# Minibinder mutations against an XRE family transcriptional regulator

The target is an XRE family transcriptional regulator from Enterobacteriaceae.

Target sequence: MTGWELRIWRKSMLWSREKAAREFGVTQRTWHAWENAVQVDVTVWRTTQALSVRDLLPHMQGMRKADIIRRLENELGETAEDV

Starting binder sequence: SAEREAERKERMKRLLKKALLNLAEKQKHQAIKSKKEAGKLSPAFLRKIYQLYREVKAEVENFNLDDLNDDNFEEVFDKLEEAIASKFAALAAQ

Modelled complex:
Amino acid sequence: MTGWELRIWRKSMLWSREKAAREFGVTQRTWHAWENAVQVDVTVWRTTQALSVRDLLPHMQGMRKADIIRRLENELGETAEDV
Amino acid sequence: SAEREAERKERMKRLLKKALLNLAEKQKHQAIKSKKEAGKLSPAFLRKIYQLYREVKAEVENFNLDDLNDDNFEEVFDKLEEAIASKFAALAAQ
């Protein structure tokens, strides 16, 4: 995963850099460095996938089972090799 | 190489479209929640908001993003985000 891909993800969550740094347990300086890096560690990518699923949880009550499964496959189906 | 650059560009477009689809879904949920809290949620509103969501999804999937790059990405994303949010806000205000 590249730094700009991480930036896209953060913006899609509607998070400030401060919020994202807090969620990942790092400083804002570290977060800024991640967004500007050519490559970001795969564990950061996996954490973004987990946080995306967490963000989906409040909305699952209104979704059909098939739609939940399809959405989870879409959020979790990518691998480090795909990035 | 040119092949790796082309693959990176296609991934950039795919991720931008995925992010915009997530935003559209969040906008739909927020509009429904706001109508429900105001006591104005109706079957007619639900039909309209789901139709708008389907239309926005189709538009996002068909965006021409060939000019997307590291320098213009944030501006392109912010403009598209605002356009999507405005459509949902306009419907919610009716």

All structures and changes in binding described here come from computation, not from measurement.

## Along binder helix 1

The starting binder is the first template, and mutating its K to H at position 26 leaves predicted affinity about the same. Lysine forms a salt bridge with target D55, whereas the shorter, mostly neutral histidine rests against target L14. The binder shifts, gaining contacts with target S12 while binder K18 lets go of target N74 and E78, so gains and losses may cancel. The template keeps K26.

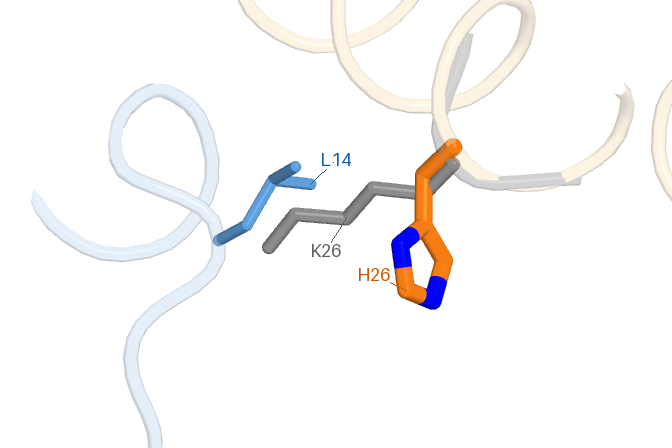
K to H at position 26, with the old binder overlaid on the new pose, the old side chain in gray, the new one in orange and target L14 in blue. These views use one predicted model apiece and draw its polar contacts as dashes; the text goes by what most predictions agree on, which may be fewer bonds.

With R to E at position 8, computed binding holds steady. Neither side chain makes lasting contact with the target, which probably explains why reversing the charge matters so little.

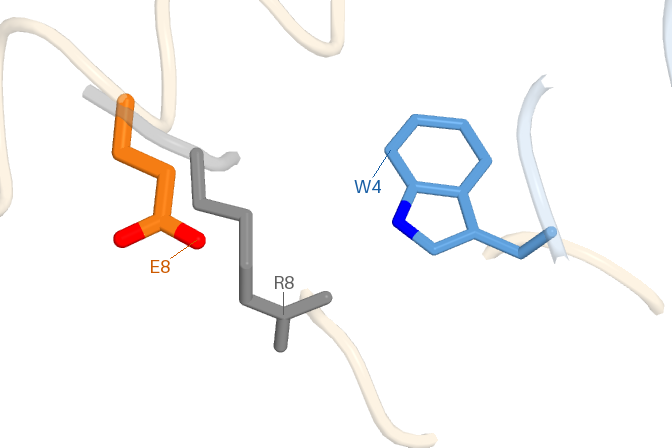
R to E at position 8, shown with target W4.

E to I at position 25 brings no clear predicted gain or loss. A salt bridge to target R71 gives way to packing against target H59, and binder L15 picks up target I8. The added packing may offset the missing charge pair.

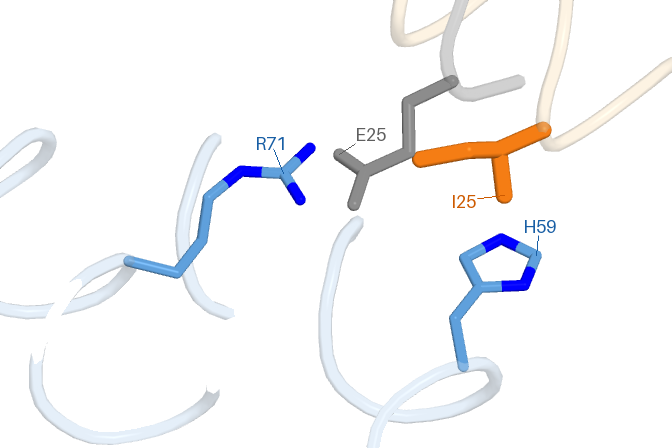
E to I at position 25, with target H59 and R71.

Predicted affinity is essentially unchanged by K to Y at position 26. Like histidine, tyrosine trades the bridge to target D55 for contact with target L14, and the binder shifts. Either ring seems to make a roughly even exchange.

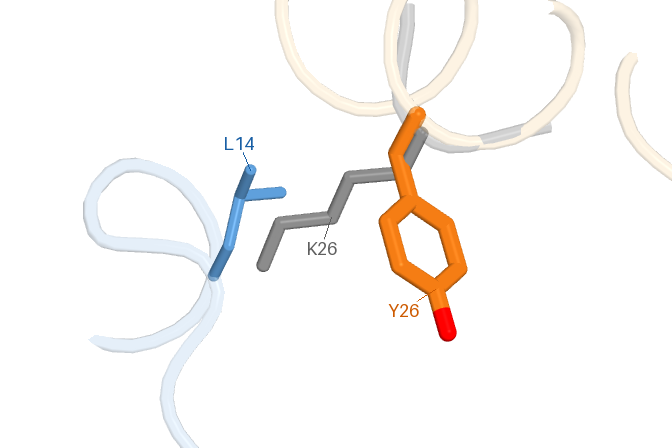
K to Y at position 26 beside target L14, with the old binder superimposed on the new pose.

The mutant with L to H at position 15 matches the template in computed binding. Histidine lies against target E5 as leucine does, apparently an adequate substitute, although binder K18 loses its salt bridge to target E78.

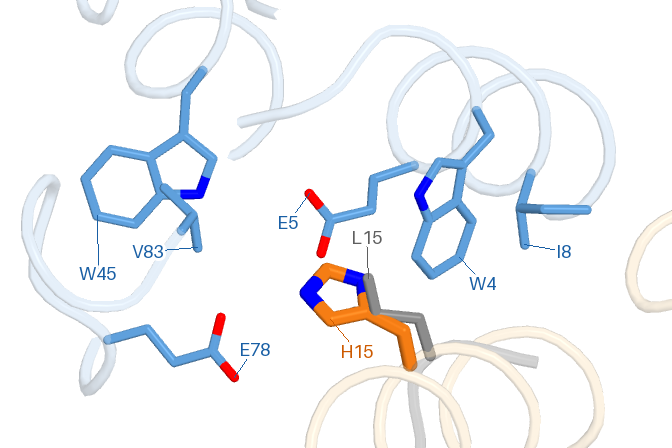
L to H at position 15, among target W4, E5, I8 and E78.

Changing N to E at position 22 makes little difference to predicted affinity. Asparagine only grazes target R71 and E75. Glutamate puts a negative charge near that same E75, and binder K18 loses its hydrogen bond to the backbone of target N74. Both look unfavorable, so the contacts do not explain the tolerance.

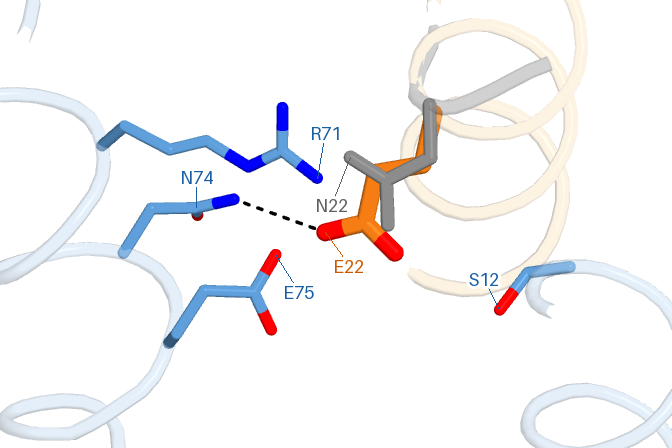
N to E at position 22, with target S12, R71, N74 and E75.

## The binder loop near target W4

Computed binding stays level after D to P at position 70. Aspartate has no stable target partner and proline merely brushes target W4, suggesting that this position is peripheral. The template is still the starting sequence.

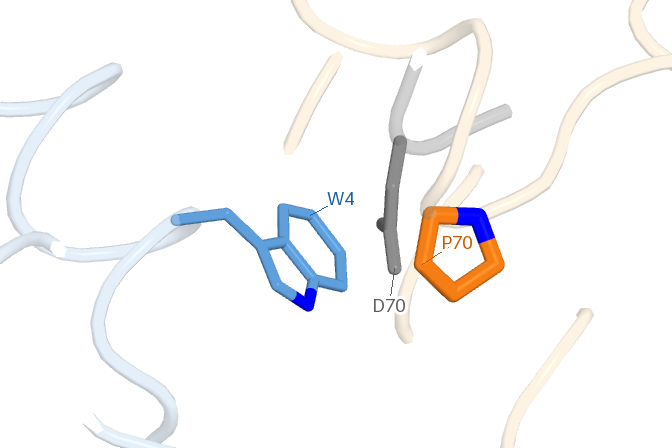
D to P at position 70, shown with target W4.

## Binder helices 1 and 3 against target R7 to L14

With K to R at position 26, predicted affinity increases, and this mutant becomes the template. Arginine keeps the salt bridge to target D55 and also lies against target M13 and L14, despite approaching the positive target R71. Lysine supplies only the bridge, and histidine and tyrosine only packing, so the advantage plausibly comes from a long, charged side chain doing both.

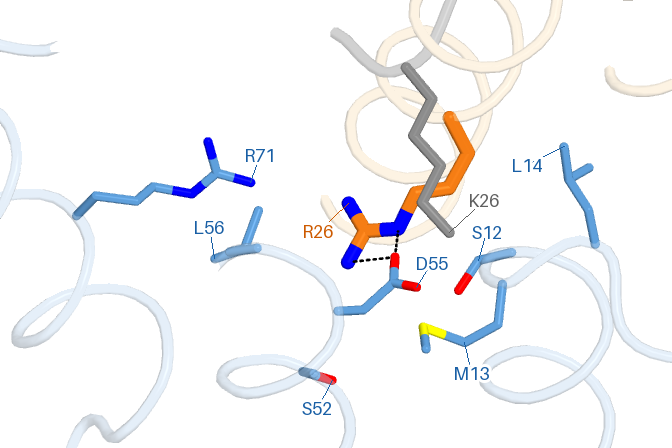
K to R at position 26, with target M13, L14, D55 and R71.

F to M at position 77, on helix 3, causes a large predicted loss. Phenylalanine packs against target I8 and K11, while methionine holds only the latter. The flexible chain probably cannot cover this surface as the flat ring does, and new salt bridges from binder R11 and R14 to target E78 do not compensate. The template keeps F77.

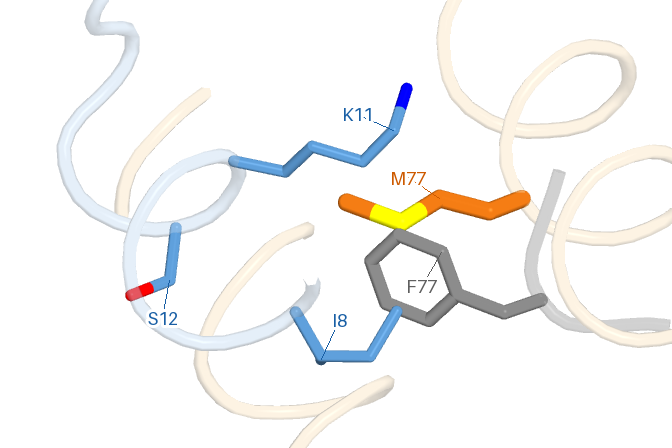
F to M at position 77, with target I8, K11 and S12.

Computed binding goes down with L to Y at position 23, on helix 1. Both side chains touch target S12 and L14, so the contacts offer no direct explanation. The bulkier ring may fit less comfortably, and the mutation is dropped.

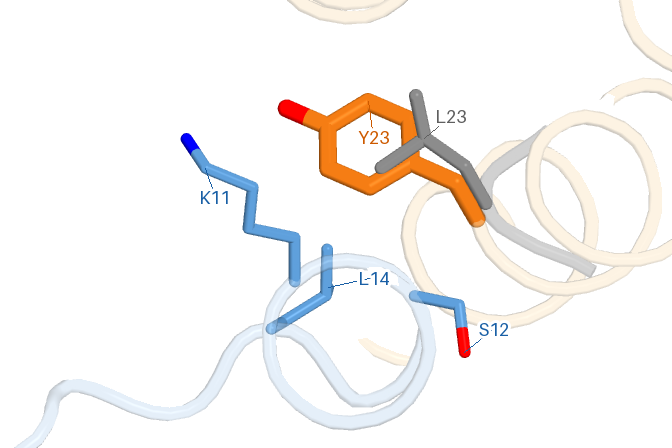
L to Y at position 23, with target K11, S12 and L14.

For E to D at position 74, on helix 3, predicted affinity decreases. The salt bridge to target R7 survives, but packing against that arginine disappears, as does contact between binder Q27 and target L14. Glutamate's extra methylene appears to matter, and the template retains it.

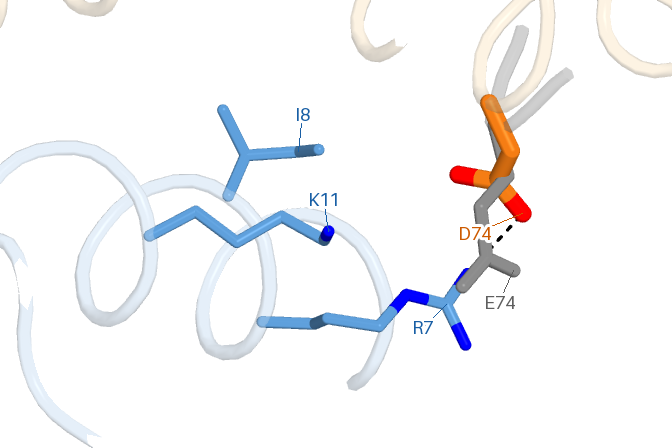
E to D at position 74, with target R7, I8 and K11.

Mutating L to R at position 23 gives a predicted loss and is not carried forward. Arginine still touches target L14 and adds a hydrogen bond to the backbone of target K11, but stops packing against target S12. Binder Q27 also leaves target L14. Taken with tyrosine, this suggests that the site prefers a compact, nonpolar side chain.

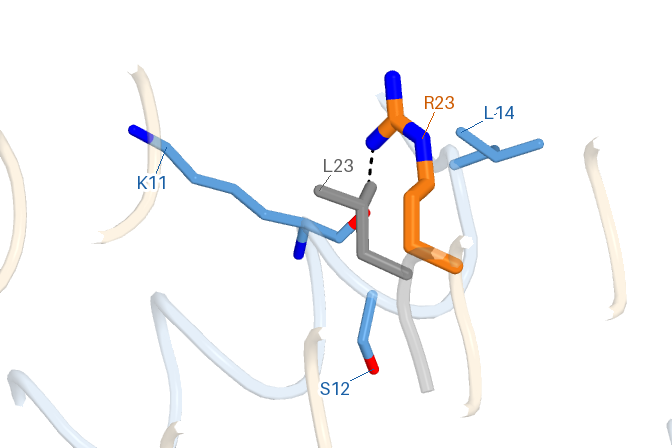
L to R at position 23, with target K11, S12 and L14.

## The acidic patch around target E75

K to Y at position 18, on helix 1, sends computed binding down. Lysine's hydrogen bond to the backbone of target N74 is replaced by one from tyrosine to target E75. Removing a positive charge beside acidic residues may be the cost, even though binder L15 gains target W4 and binder E81 pairs with target K11. Lysine stays in the template.

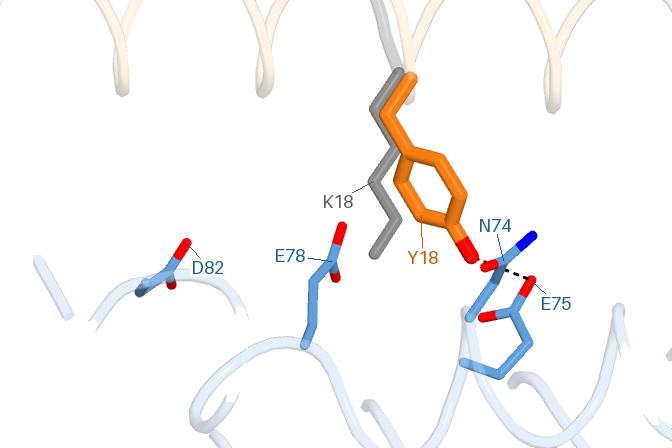
K to Y at position 18, with target N74, E75, E78 and D82.

## Around target S12 and L14

L to I at position 23 yields a predicted gain and joins R26 in the template. Isoleucine touches target S12 and L14 just as leucine does, while binder R26 adds a hydrogen bond to the backbone of target S12. Branching closer to the main chain may seat the helix better, without the bulk of tyrosine or arginine.

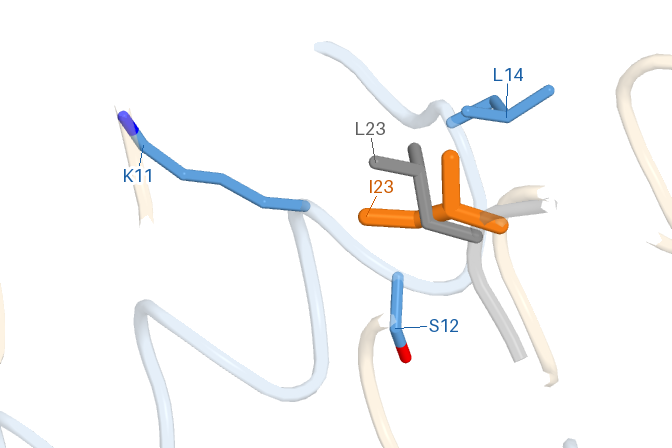
L to I at position 23, with target K11, S12 and L14.

After Q to F at position 27, on helix 1, predicted affinity decreases. Glutamine rests against target L14, but phenylalanine hardly meets it, so greater hydrophobicity brings no better packing. That lost fit may outweigh a new salt bridge between binder R11 and target E78. The template keeps Q27.

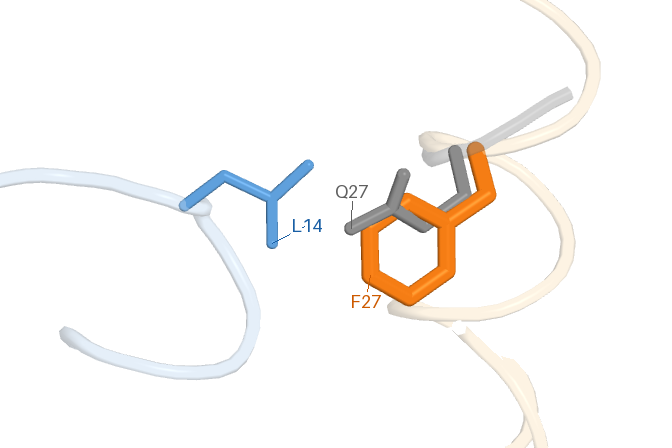
Q to F at position 27, beside target L14.

## Binder helix 3 near target W4 and I8

With F to K at position 73, computed binding goes up sharply, and the mutation enters the template. Phenylalanine touches target W4 and I8, whereas lysine keeps only W4. Helix 1 meanwhile gains contacts: binder L16 meets target W4, binder A19 meets target I8, and binder N22 hydrogen-bonds to target R71. Removing the ring may let that helix settle closer, while lysine's hydrocarbon stem can still lie against the tryptophan.

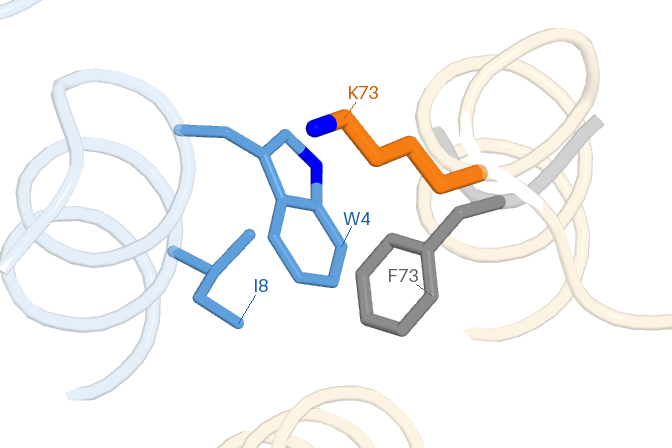
F to K at position 73, with target W4 and I8.

F to Y at position 77 produces a large predicted loss, so the template is unchanged. Tyrosine preserves the packing against target I8 and K11, and binder I23 loses touch with target K11, a small difference for so steep a drop. Together with the methionine result, this suggests a snug site that needs the ring but cannot accommodate an added hydroxyl.

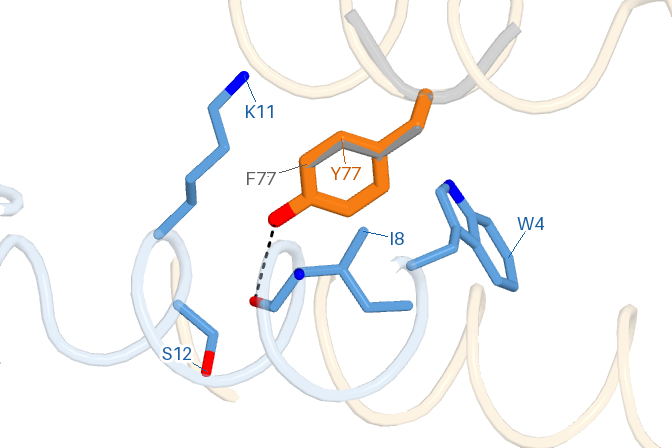
F to Y at position 77, with target W4, I8, K11 and S12.

## The whole interface

The best design carries L to I at position 23, K to R at position 26 and F to K at position 73. It shows a large predicted gain over the start, and its interface is modelled with confidence.

Final binder sequence: SAEREAERKERMKRLLKKALLNIAERQKHQAIKSKKEAGKLSPAFLRKIYQLYREVKAEVENFNLDDLNDDNKEEVFDKLEEAIASKFAALAAQ

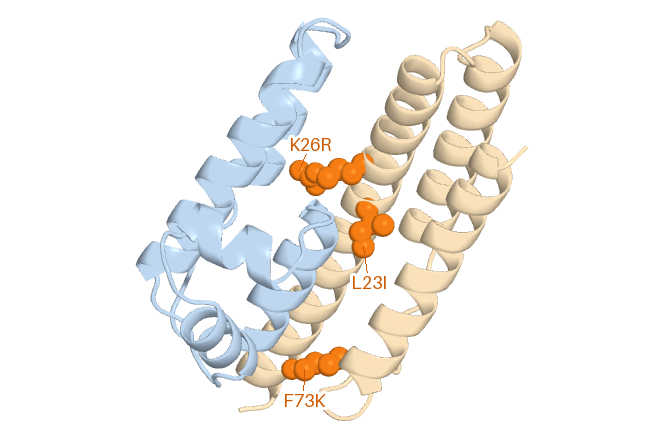
The final complex, with the target in pale blue, the binder in pale orange and side chains that differ from the start as orange spheres.

On binder helix 1, the predictions favor compact, nonpolar I23 against target K11, S12 and L14, and R26, which combines packing with a salt bridge to target D55. They also favor keeping positive K18 beside target N74 and E75, and Q27 against target L14.

On binder helix 3, they favor an unsubstituted phenyl ring at position 77 over target I8 and K11, flexible lysine at 73 beside target W4, and the full reach of glutamate at 74 toward target R7.

The changes to avoid, by predicted affinity, are above all methionine or tyrosine at binder position 77, followed by tyrosine or arginine at 23, tyrosine at 18, phenylalanine at 27 and aspartate at 74. Binder positions 8, 15, 22, 25 and 70 tolerate the mutation tried at each. Overall, the predictions favor a close fit along the target surface from W4 to L14, with complementary charges around it.